User: The target is a HIT domain-containing protein from Actinomycetota.

Target sequence: MPDECLFCRIAVGEIPAEVVRRENGMVAFNDINPQTPVHVLVIPERHVASLAGVEGLTPEERSEMLAFIAAVARDHDLEPAGYRVTTNHGDDARQSVHHLHWHVMGGTRMSDMM

Starting minibinder sequence: SPSEEEIKYLLRLLEHLLRKEGIPPDEEFEERMRSLFEKAKNGELTTPEVYDQMYEVFMEMLERARRRR

Reply: All structures and binding effects discussed here come from computational prediction, not laboratory measurement.

User: Would mutating the binder's tyrosine 55 to leucine strengthen its grip on the target?

Reply: Yes, it is predicted to strengthen binding. This helix 3 position trades contact with the target's Pro16 for Ile15, and binder Tyr51 now reaches target Glu4. The smaller side chain may fit this nonpolar loop patch more easily. This variant becomes the parent sequence.

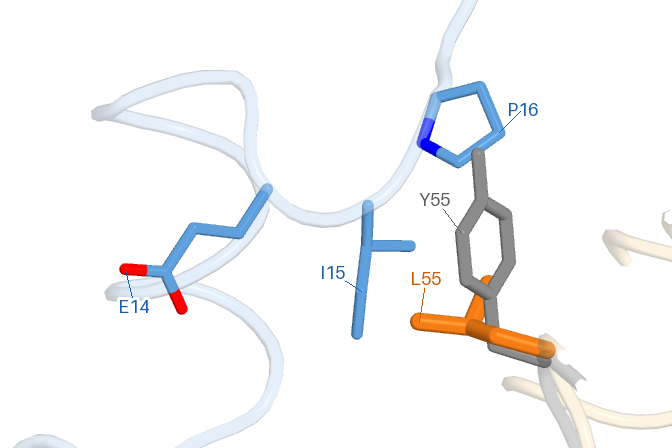
Tyrosine 55 to leucine near target Ile15 and Pro16, with the old side chain gray, the new one orange and target residues blue. In every panel, a dashed line is a polar contact in that particular model; the text counts only contacts that most of the models share.

User: How does a variant with proline 2 to asparagine and glutamate 6 to glutamine stack up against the parent sequence?

Reply: It comes out ahead in predicted binding, and both mutations carry forward. In helix 1, Asn2 brushes target Ser96 and His98, where proline had no steady contact. Gln6 keeps glutamate's hydrogen bond to the target's Leu6 backbone and adds one to the Glu4 backbone, plausibly because an amide can donate as well as accept. Binder Leu55 shifts to target Pro16.

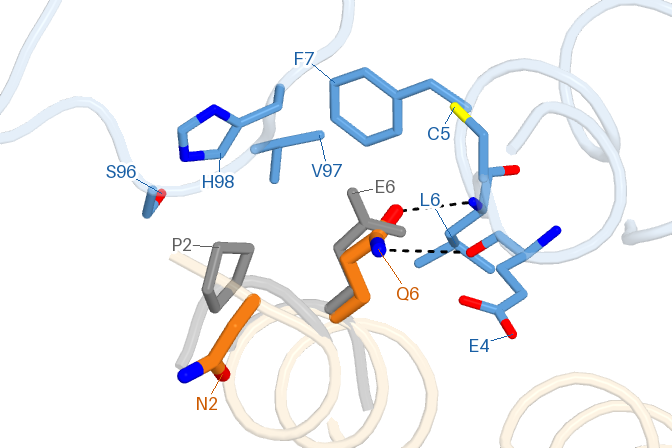
Proline 2 to asparagine and glutamate 6 to glutamine, with target Glu4, Leu6, Ser96 and His98.

User: Might tyrosine 9 to phenylalanine, leucine 10 to methionine, arginine 12 to lysine and leucine 55 to tryptophan together bind more poorly?

Reply: Yes, much poorer binding is expected. All four positions keep their partners, though binder Leu17 loses target Pro16. Bulky Trp55 may crowd that loop, but the contacts identify no culprit.

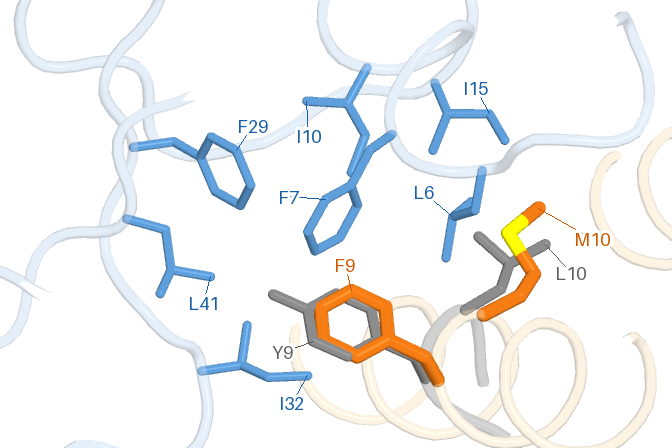
Tyrosine 9 to phenylalanine and leucine 10 to methionine, with target Leu6, Phe7, Ile15 and Ile32.

User: True or false: tyrosine 51 to leucine with methionine 61 to alanine strengthens binding.

Reply: False; predicted binding is essentially unchanged, so the parent sequence stays. Tyr51 in helix 3 hydrogen-bonds to the target's Glu4 backbone and lies against Glu4, Leu6 and Arg9. Leucine keeps only Arg9, but new helix 1 contacts with target Ser96, Val97 and His98 may compensate. Position 61 has no steady contact either way.

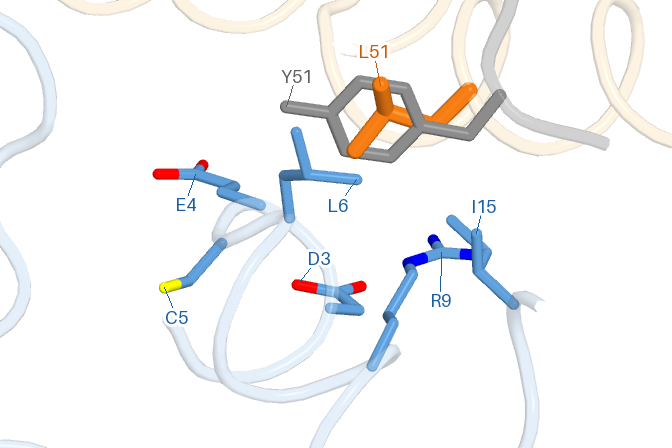
Tyrosine 51 to leucine, with target Glu4, Leu6 and Arg9.

User: Is aspartate 52 to serine an upgrade?

Reply: No, it is a predicted sidegrade and is not kept. The salt bridge to target Arg9 disappears with nothing replacing it, suggesting that this charge pair contributes little.

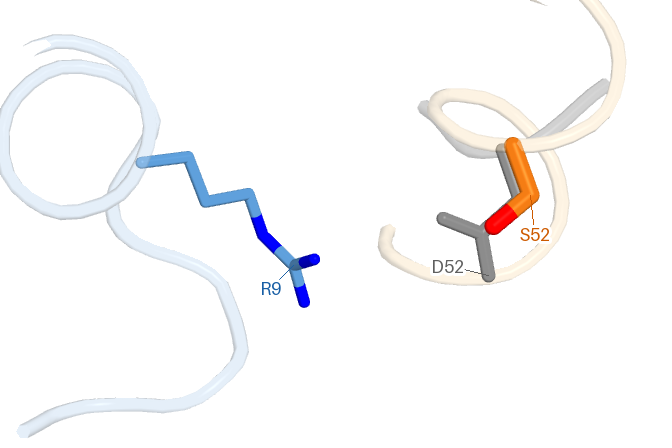
Aspartate 52 to serine beside target Arg9.

User: Is glutamine 6 to histidine an upgrade over the parent sequence?

Reply: No, it is a large predicted downgrade. Histidine rests against target Val97 and loses the hydrogen bonds to the Glu4 and Leu6 backbone. Its rigid ring probably cannot place polar atoms where glutamine does.

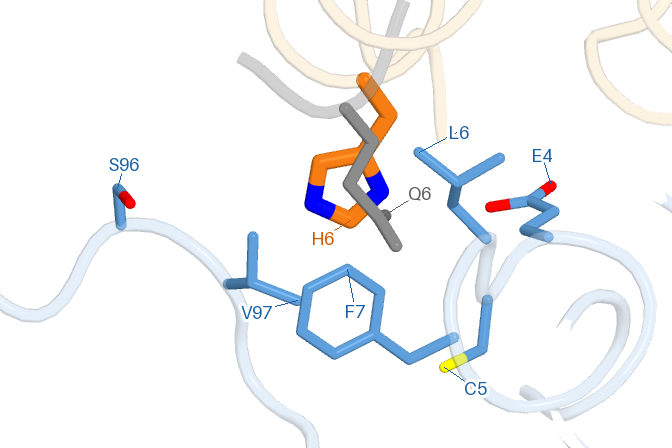
Glutamine 6 to histidine, with target Glu4, Leu6 and Val97.

User: Would isoleucine 7 to leucine with glutamate 30 to lysine tighten the grip?

Reply: No, the modelled grip weakens. These positions, in helices 1 and 2, make no steady target contact before or after, so the contacts leave the loss unexplained.

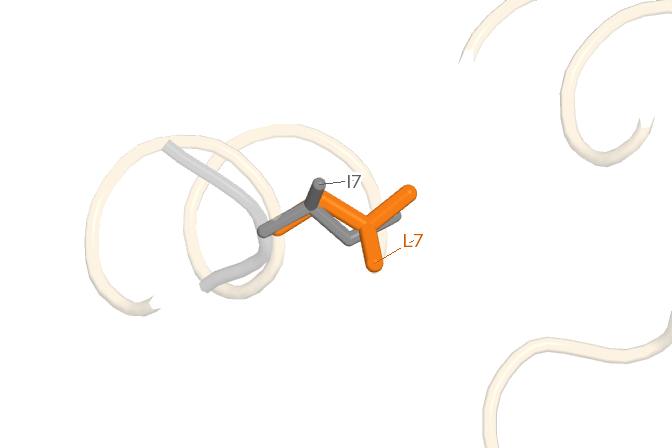
Isoleucine 7 to leucine, with no target residue close enough to draw.

User: How does serine 3 to asparagine compare with the parent sequence?

Reply: It is roughly level in the predictions and is not adopted. Both small polar side chains merely graze target Glu4 from the start of helix 1.

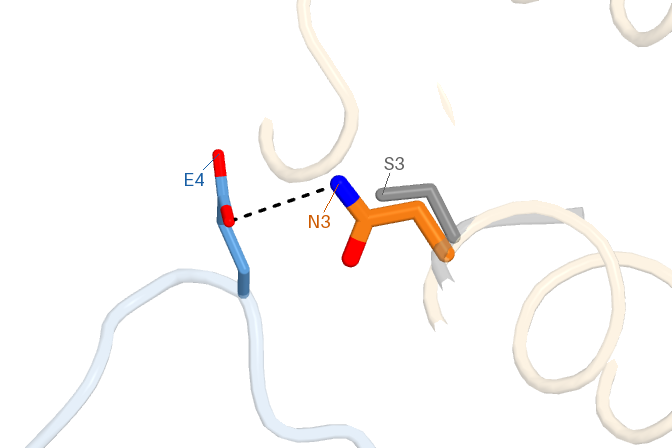
Serine 3 to asparagine near target Glu4.

User: Might combining glutamine 6 to lysine, arginine 12 to serine, tyrosine 51 to serine and aspartate 52 to alanine weaken binding?

Reply: Yes, far weaker binding is expected, and no reliable bound arrangement emerges. Gln6 and Tyr51 both bonded to the target's backbone, Asp52 paired with its Arg9, and Arg12 skimmed its Ile32 and Asn33. Losing glutamine is a plausible cause given the histidine result, but it is not isolated here.

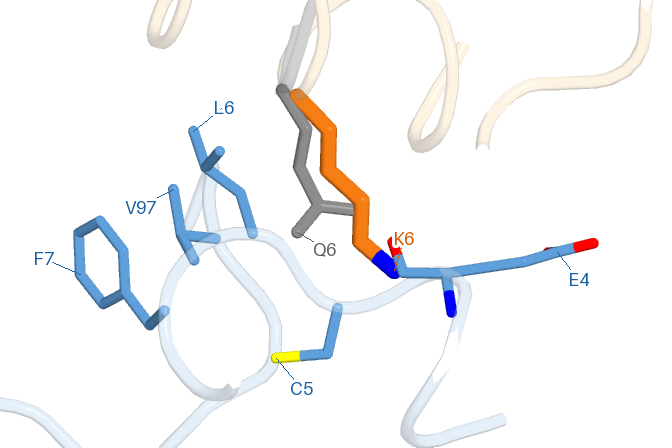
Glutamine 6 to lysine, laid onto the parent sequence's pose, with target Glu4, Leu6 and Val97.

User: True or false: tyrosine 9 to lysine, leucine 13 to phenylalanine, leucine 17 to asparagine and tyrosine 51 to isoleucine together improve binding.

Reply: False; predicted binding is far weaker, and the binder's placement becomes uncertain. Tyr9 covered target Leu6, Phe7 and Ile32, Leu13 met Ile32, and Leu17 met Pro16. Lysine and asparagine probably suit this greasy surface poorly, though Phe13 and the loss of Tyr51's backbone bond could also contribute.

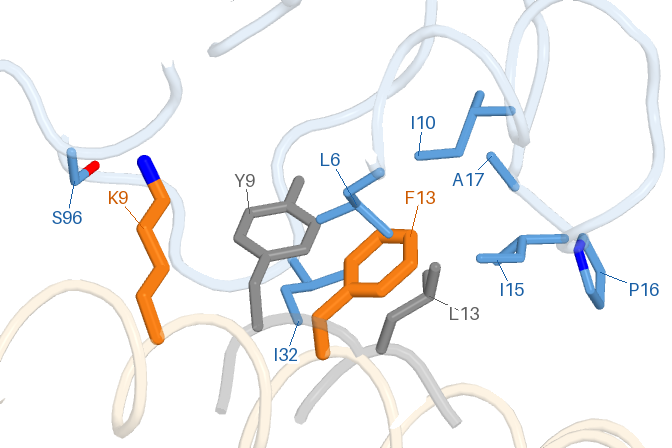
Tyrosine 9 to lysine and leucine 13 to phenylalanine, with target Leu6, Pro16 and Ile32.

User: Is serine 1 to asparagine with leucine 13 to aspartate an upgrade?

Reply: No, it is a steep predicted downgrade, with no trustworthy docked structure. Ser1 had no steady contact, whereas Leu13 leaned on target Ile32. A charge against that nonpolar side chain is the likelier problem.

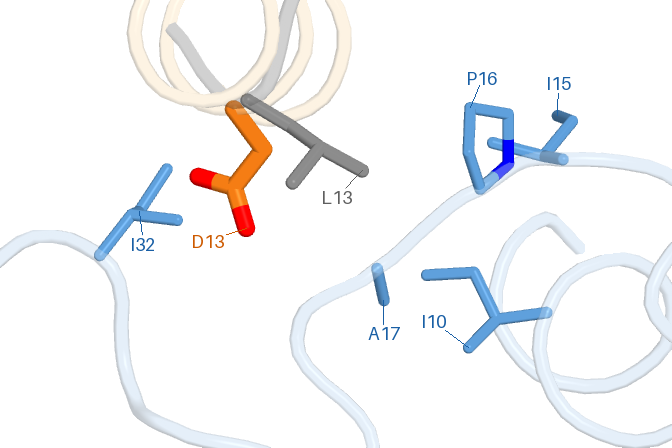
Leucine 13 to aspartate, laid onto the parent sequence's pose, with target Ile15, Ala17 and Ile32.

User: Does serine 3 to alanine with tyrosine 51 to methionine improve on the parent sequence?

Reply: No, it is a sideways move in the predictions and is set aside. Ala3 and Met51 both lose target Glu4, as does binder Thr47, but methionine still covers target Leu6 and Arg9. Binder Asn2 gains a hydrogen bond to the target's His98 backbone.

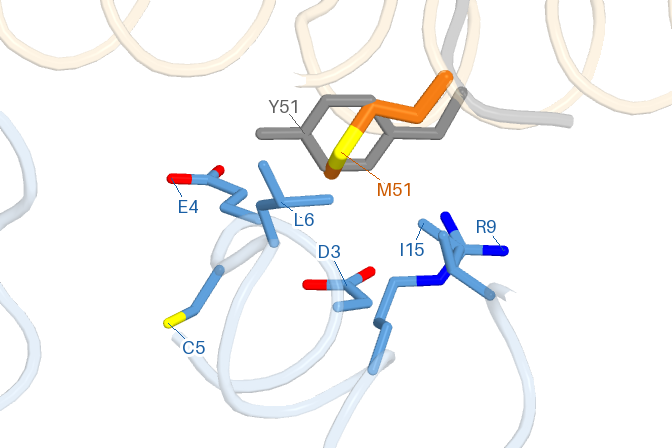
Tyrosine 51 to methionine, with target Glu4, Leu6 and Arg9.

User: Would tyrosine 9 to valine with leucine 55 to methionine strengthen the grip?

Reply: No, computed binding stays about where it was, and neither is kept. Val9 retains target Leu6 but no longer reaches Phe7 or Ile32, while Met55 spans Ile15 and Pro16. One may offset the other, or position 9 may simply tolerate a smaller nonpolar group.

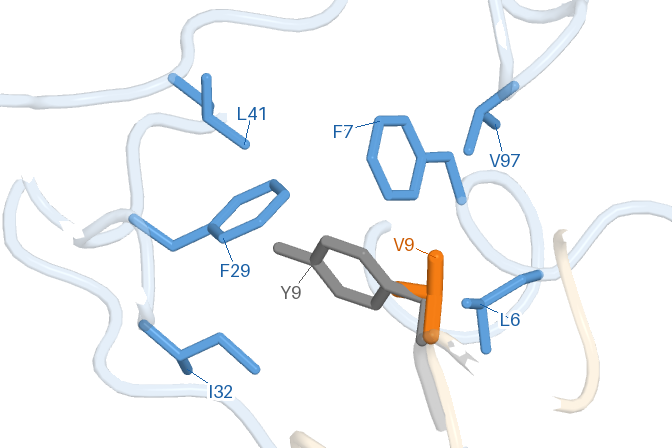
Tyrosine 9 to valine, with target Leu6, Phe7 and Ile32.

User: How does tyrosine 51 to methionine alone stack up?

Reply: It is predicted to be roughly level, leaving the parent sequence in place. Methionine touches only target Leu6, giving up Glu4 and Arg9. Tyrosine's ring and hydrogen bond therefore seem dispensable when a nonpolar side chain takes over.

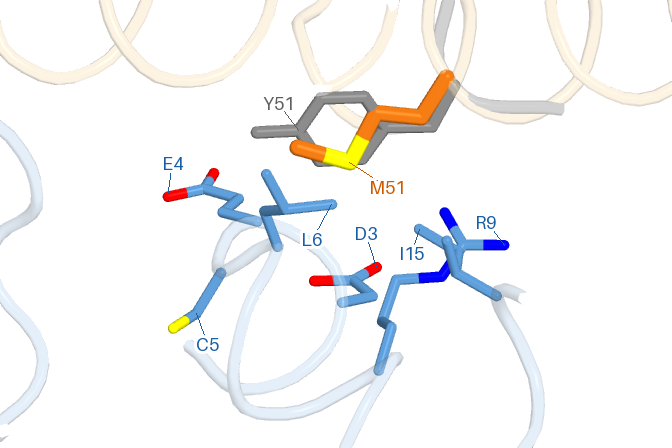
Tyrosine 51 to methionine as a single mutation, with target Glu4, Leu6 and Arg9.

User: Might glutamate 5 to methionine with tyrosine 51 to lysine bind more poorly?

Reply: Yes, much poorer binding is expected. Met5 lies against target Ser96, which glutamate only grazed. Lys51 keeps the hydrogen bond to the target's Glu4 backbone but loses the packing against Glu4, Leu6 and Arg9. A positive charge near Arg9 may be unfavorable, though Met5 could share the blame.

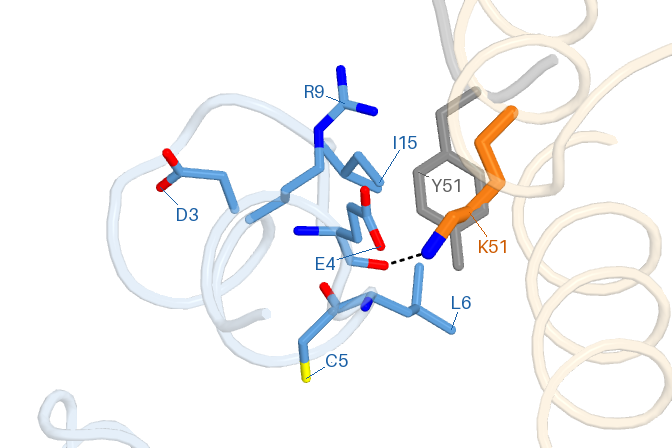
Tyrosine 51 to lysine, with target Glu4, Leu6 and Arg9.

User: True or false: glutamate 5 to asparagine, proline 48 to glycine, tyrosine 51 to leucine and aspartate 52 to serine together strengthen binding.

Reply: True, predicted binding improves, and this becomes the parent sequence. Asn5 hydrogen-bonds to the target's Ser96 backbone. Where Pro48 rested against target Asp3 and Glu4, the Gly48 backbone hydrogen-bonds to Glu4 and Arg9; unlike proline, glycine has a backbone NH to offer. Leu51 meets target Leu6, and Ser52 swaps the Arg9 salt bridge for a hydrogen bond. Binder Asn2 and Tyr9 also gain bonds to target His98 and Asp31. Leu51 and Ser52 brought no gain earlier, which hints at Asn5 and Gly48, but the four may act together.

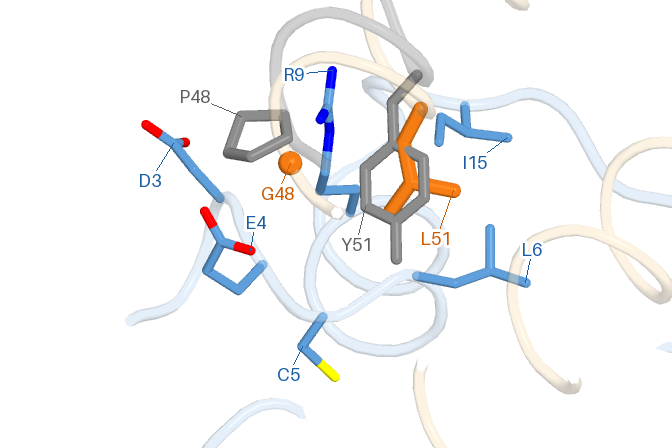
Proline 48 to glycine and tyrosine 51 to leucine, with target Asp3, Glu4, Leu6 and Arg9.

User: Is reverting glutamine 6 to glutamate an upgrade?

Reply: No, it is a predicted downgrade. Glutamate keeps the bond to the target's Leu6 backbone and adds contact with Cys5, but loses the bond to the Glu4 backbone. This lone mutation supports the idea that the amide's donor group matters.

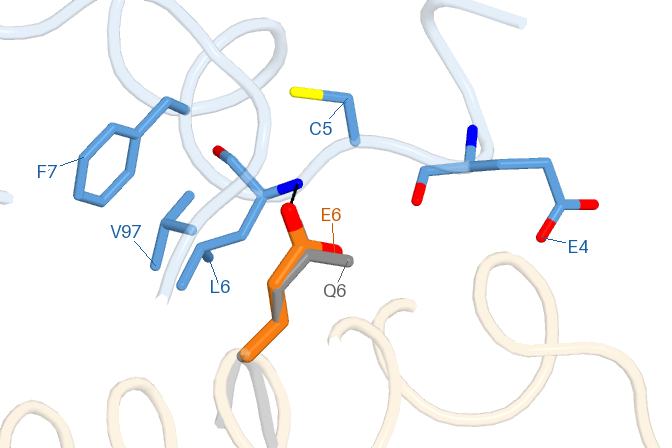
Glutamine 6 to glutamate, with target Glu4, Cys5 and Leu6.

User: Is leucine 13 to glycine with glycine 48 to alanine an upgrade over the parent sequence?

Reply: No, it is a large predicted downgrade. Ala48 preserves the backbone bonds to target Glu4 and Arg9. Leu13 sits against target Ala17 in this parent sequence, but glycine only skims Ile32 and Asn33, and binder Gln6 and Leu10 lose their packing on target Leu6. Glycine may leave a gap and loosen helix 1, although Ala48 cannot be cleared.

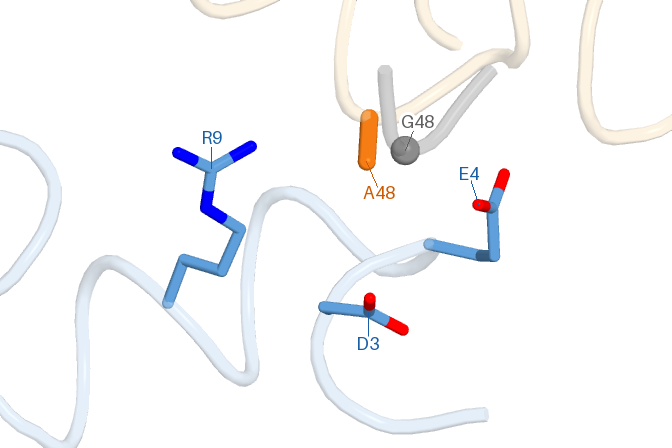
Glycine 48 to alanine, with target Asp3, Glu4 and Arg9.

User: Would glutamine 6 to aspartate with leucine 13 to glutamine strengthen the grip?

Reply: No, the modelled grip weakens greatly. Asp6, like glutamate, loses the bond to the target's Glu4 backbone. Gln13 bonds to the target's Pro16 backbone and touches Ala17 and Ile32, but binder Tyr9 loses its hydrogen bonds to target Asp31 and Ile32. Either mutation could contribute.

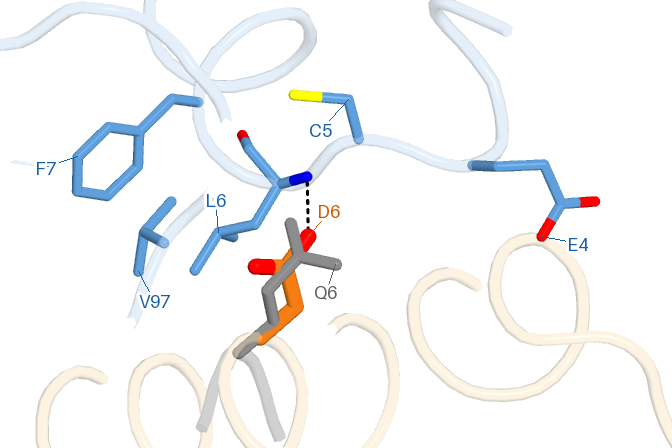
Glutamine 6 to aspartate, with target Glu4, Leu6 and Val97.

User: Which design is best overall, and what does this target want from a binder?

Reply: The best carries Asn2, Asn5, Gln6, Gly48, Leu51, Ser52 and Leu55. It is predicted to bind far better than the starting design, with a confidently modelled interface.

Final sequence: SNSENQIKYLLRLLEHLLRKEGIPPDEEFEERMRSLFEKAKNGELTTGEVLSQMLEVFMEMLERARRRR

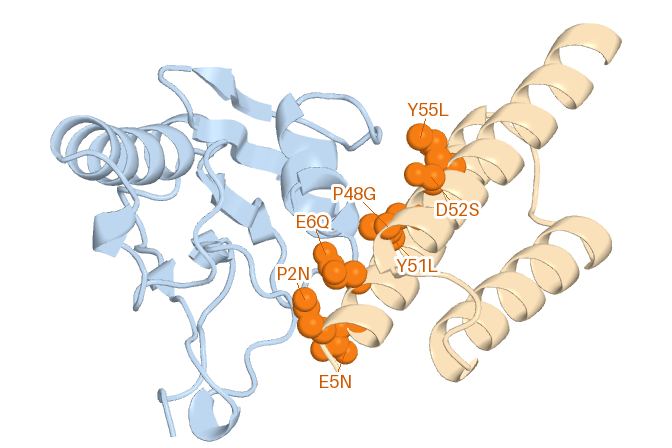
The final complex, with the target pale blue, the binder pale orange and side chains that differ from the start as orange spheres.

The predictions favor neutral amides early in helix 1. The clearest case is Gln6, bonding to the target's Glu4 and Leu6 backbone, while Asn2 and Asn5 reach the backbone of target His98 and Ser96. Further along, they favor a largely nonpolar face of Tyr9, Leu10, Leu13 and Leu17 over target Leu6, Phe7, Ile15, Pro16, Ala17 and Ile32. Binder His16 and Lys20 engage target Glu18, though neither was varied.

Around the start of helix 3, the favored design uses Thr46, Thr47, Gly48 and Ser52 to hydrogen-bond with target Glu4 and Arg9. Position 51 accepts tyrosine, leucine or methionine, position 52 needs no charge, and leucine beats tyrosine at 55.

The predictions argue against histidine or an acidic residue at binder position 6, and against replacing Leu13, although that was only tried alongside other mutations. Lysine at 6, 9 or 51 and tryptophan at 55 also warrant caution, since each appeared only in a combination predicted to bind much more weakly.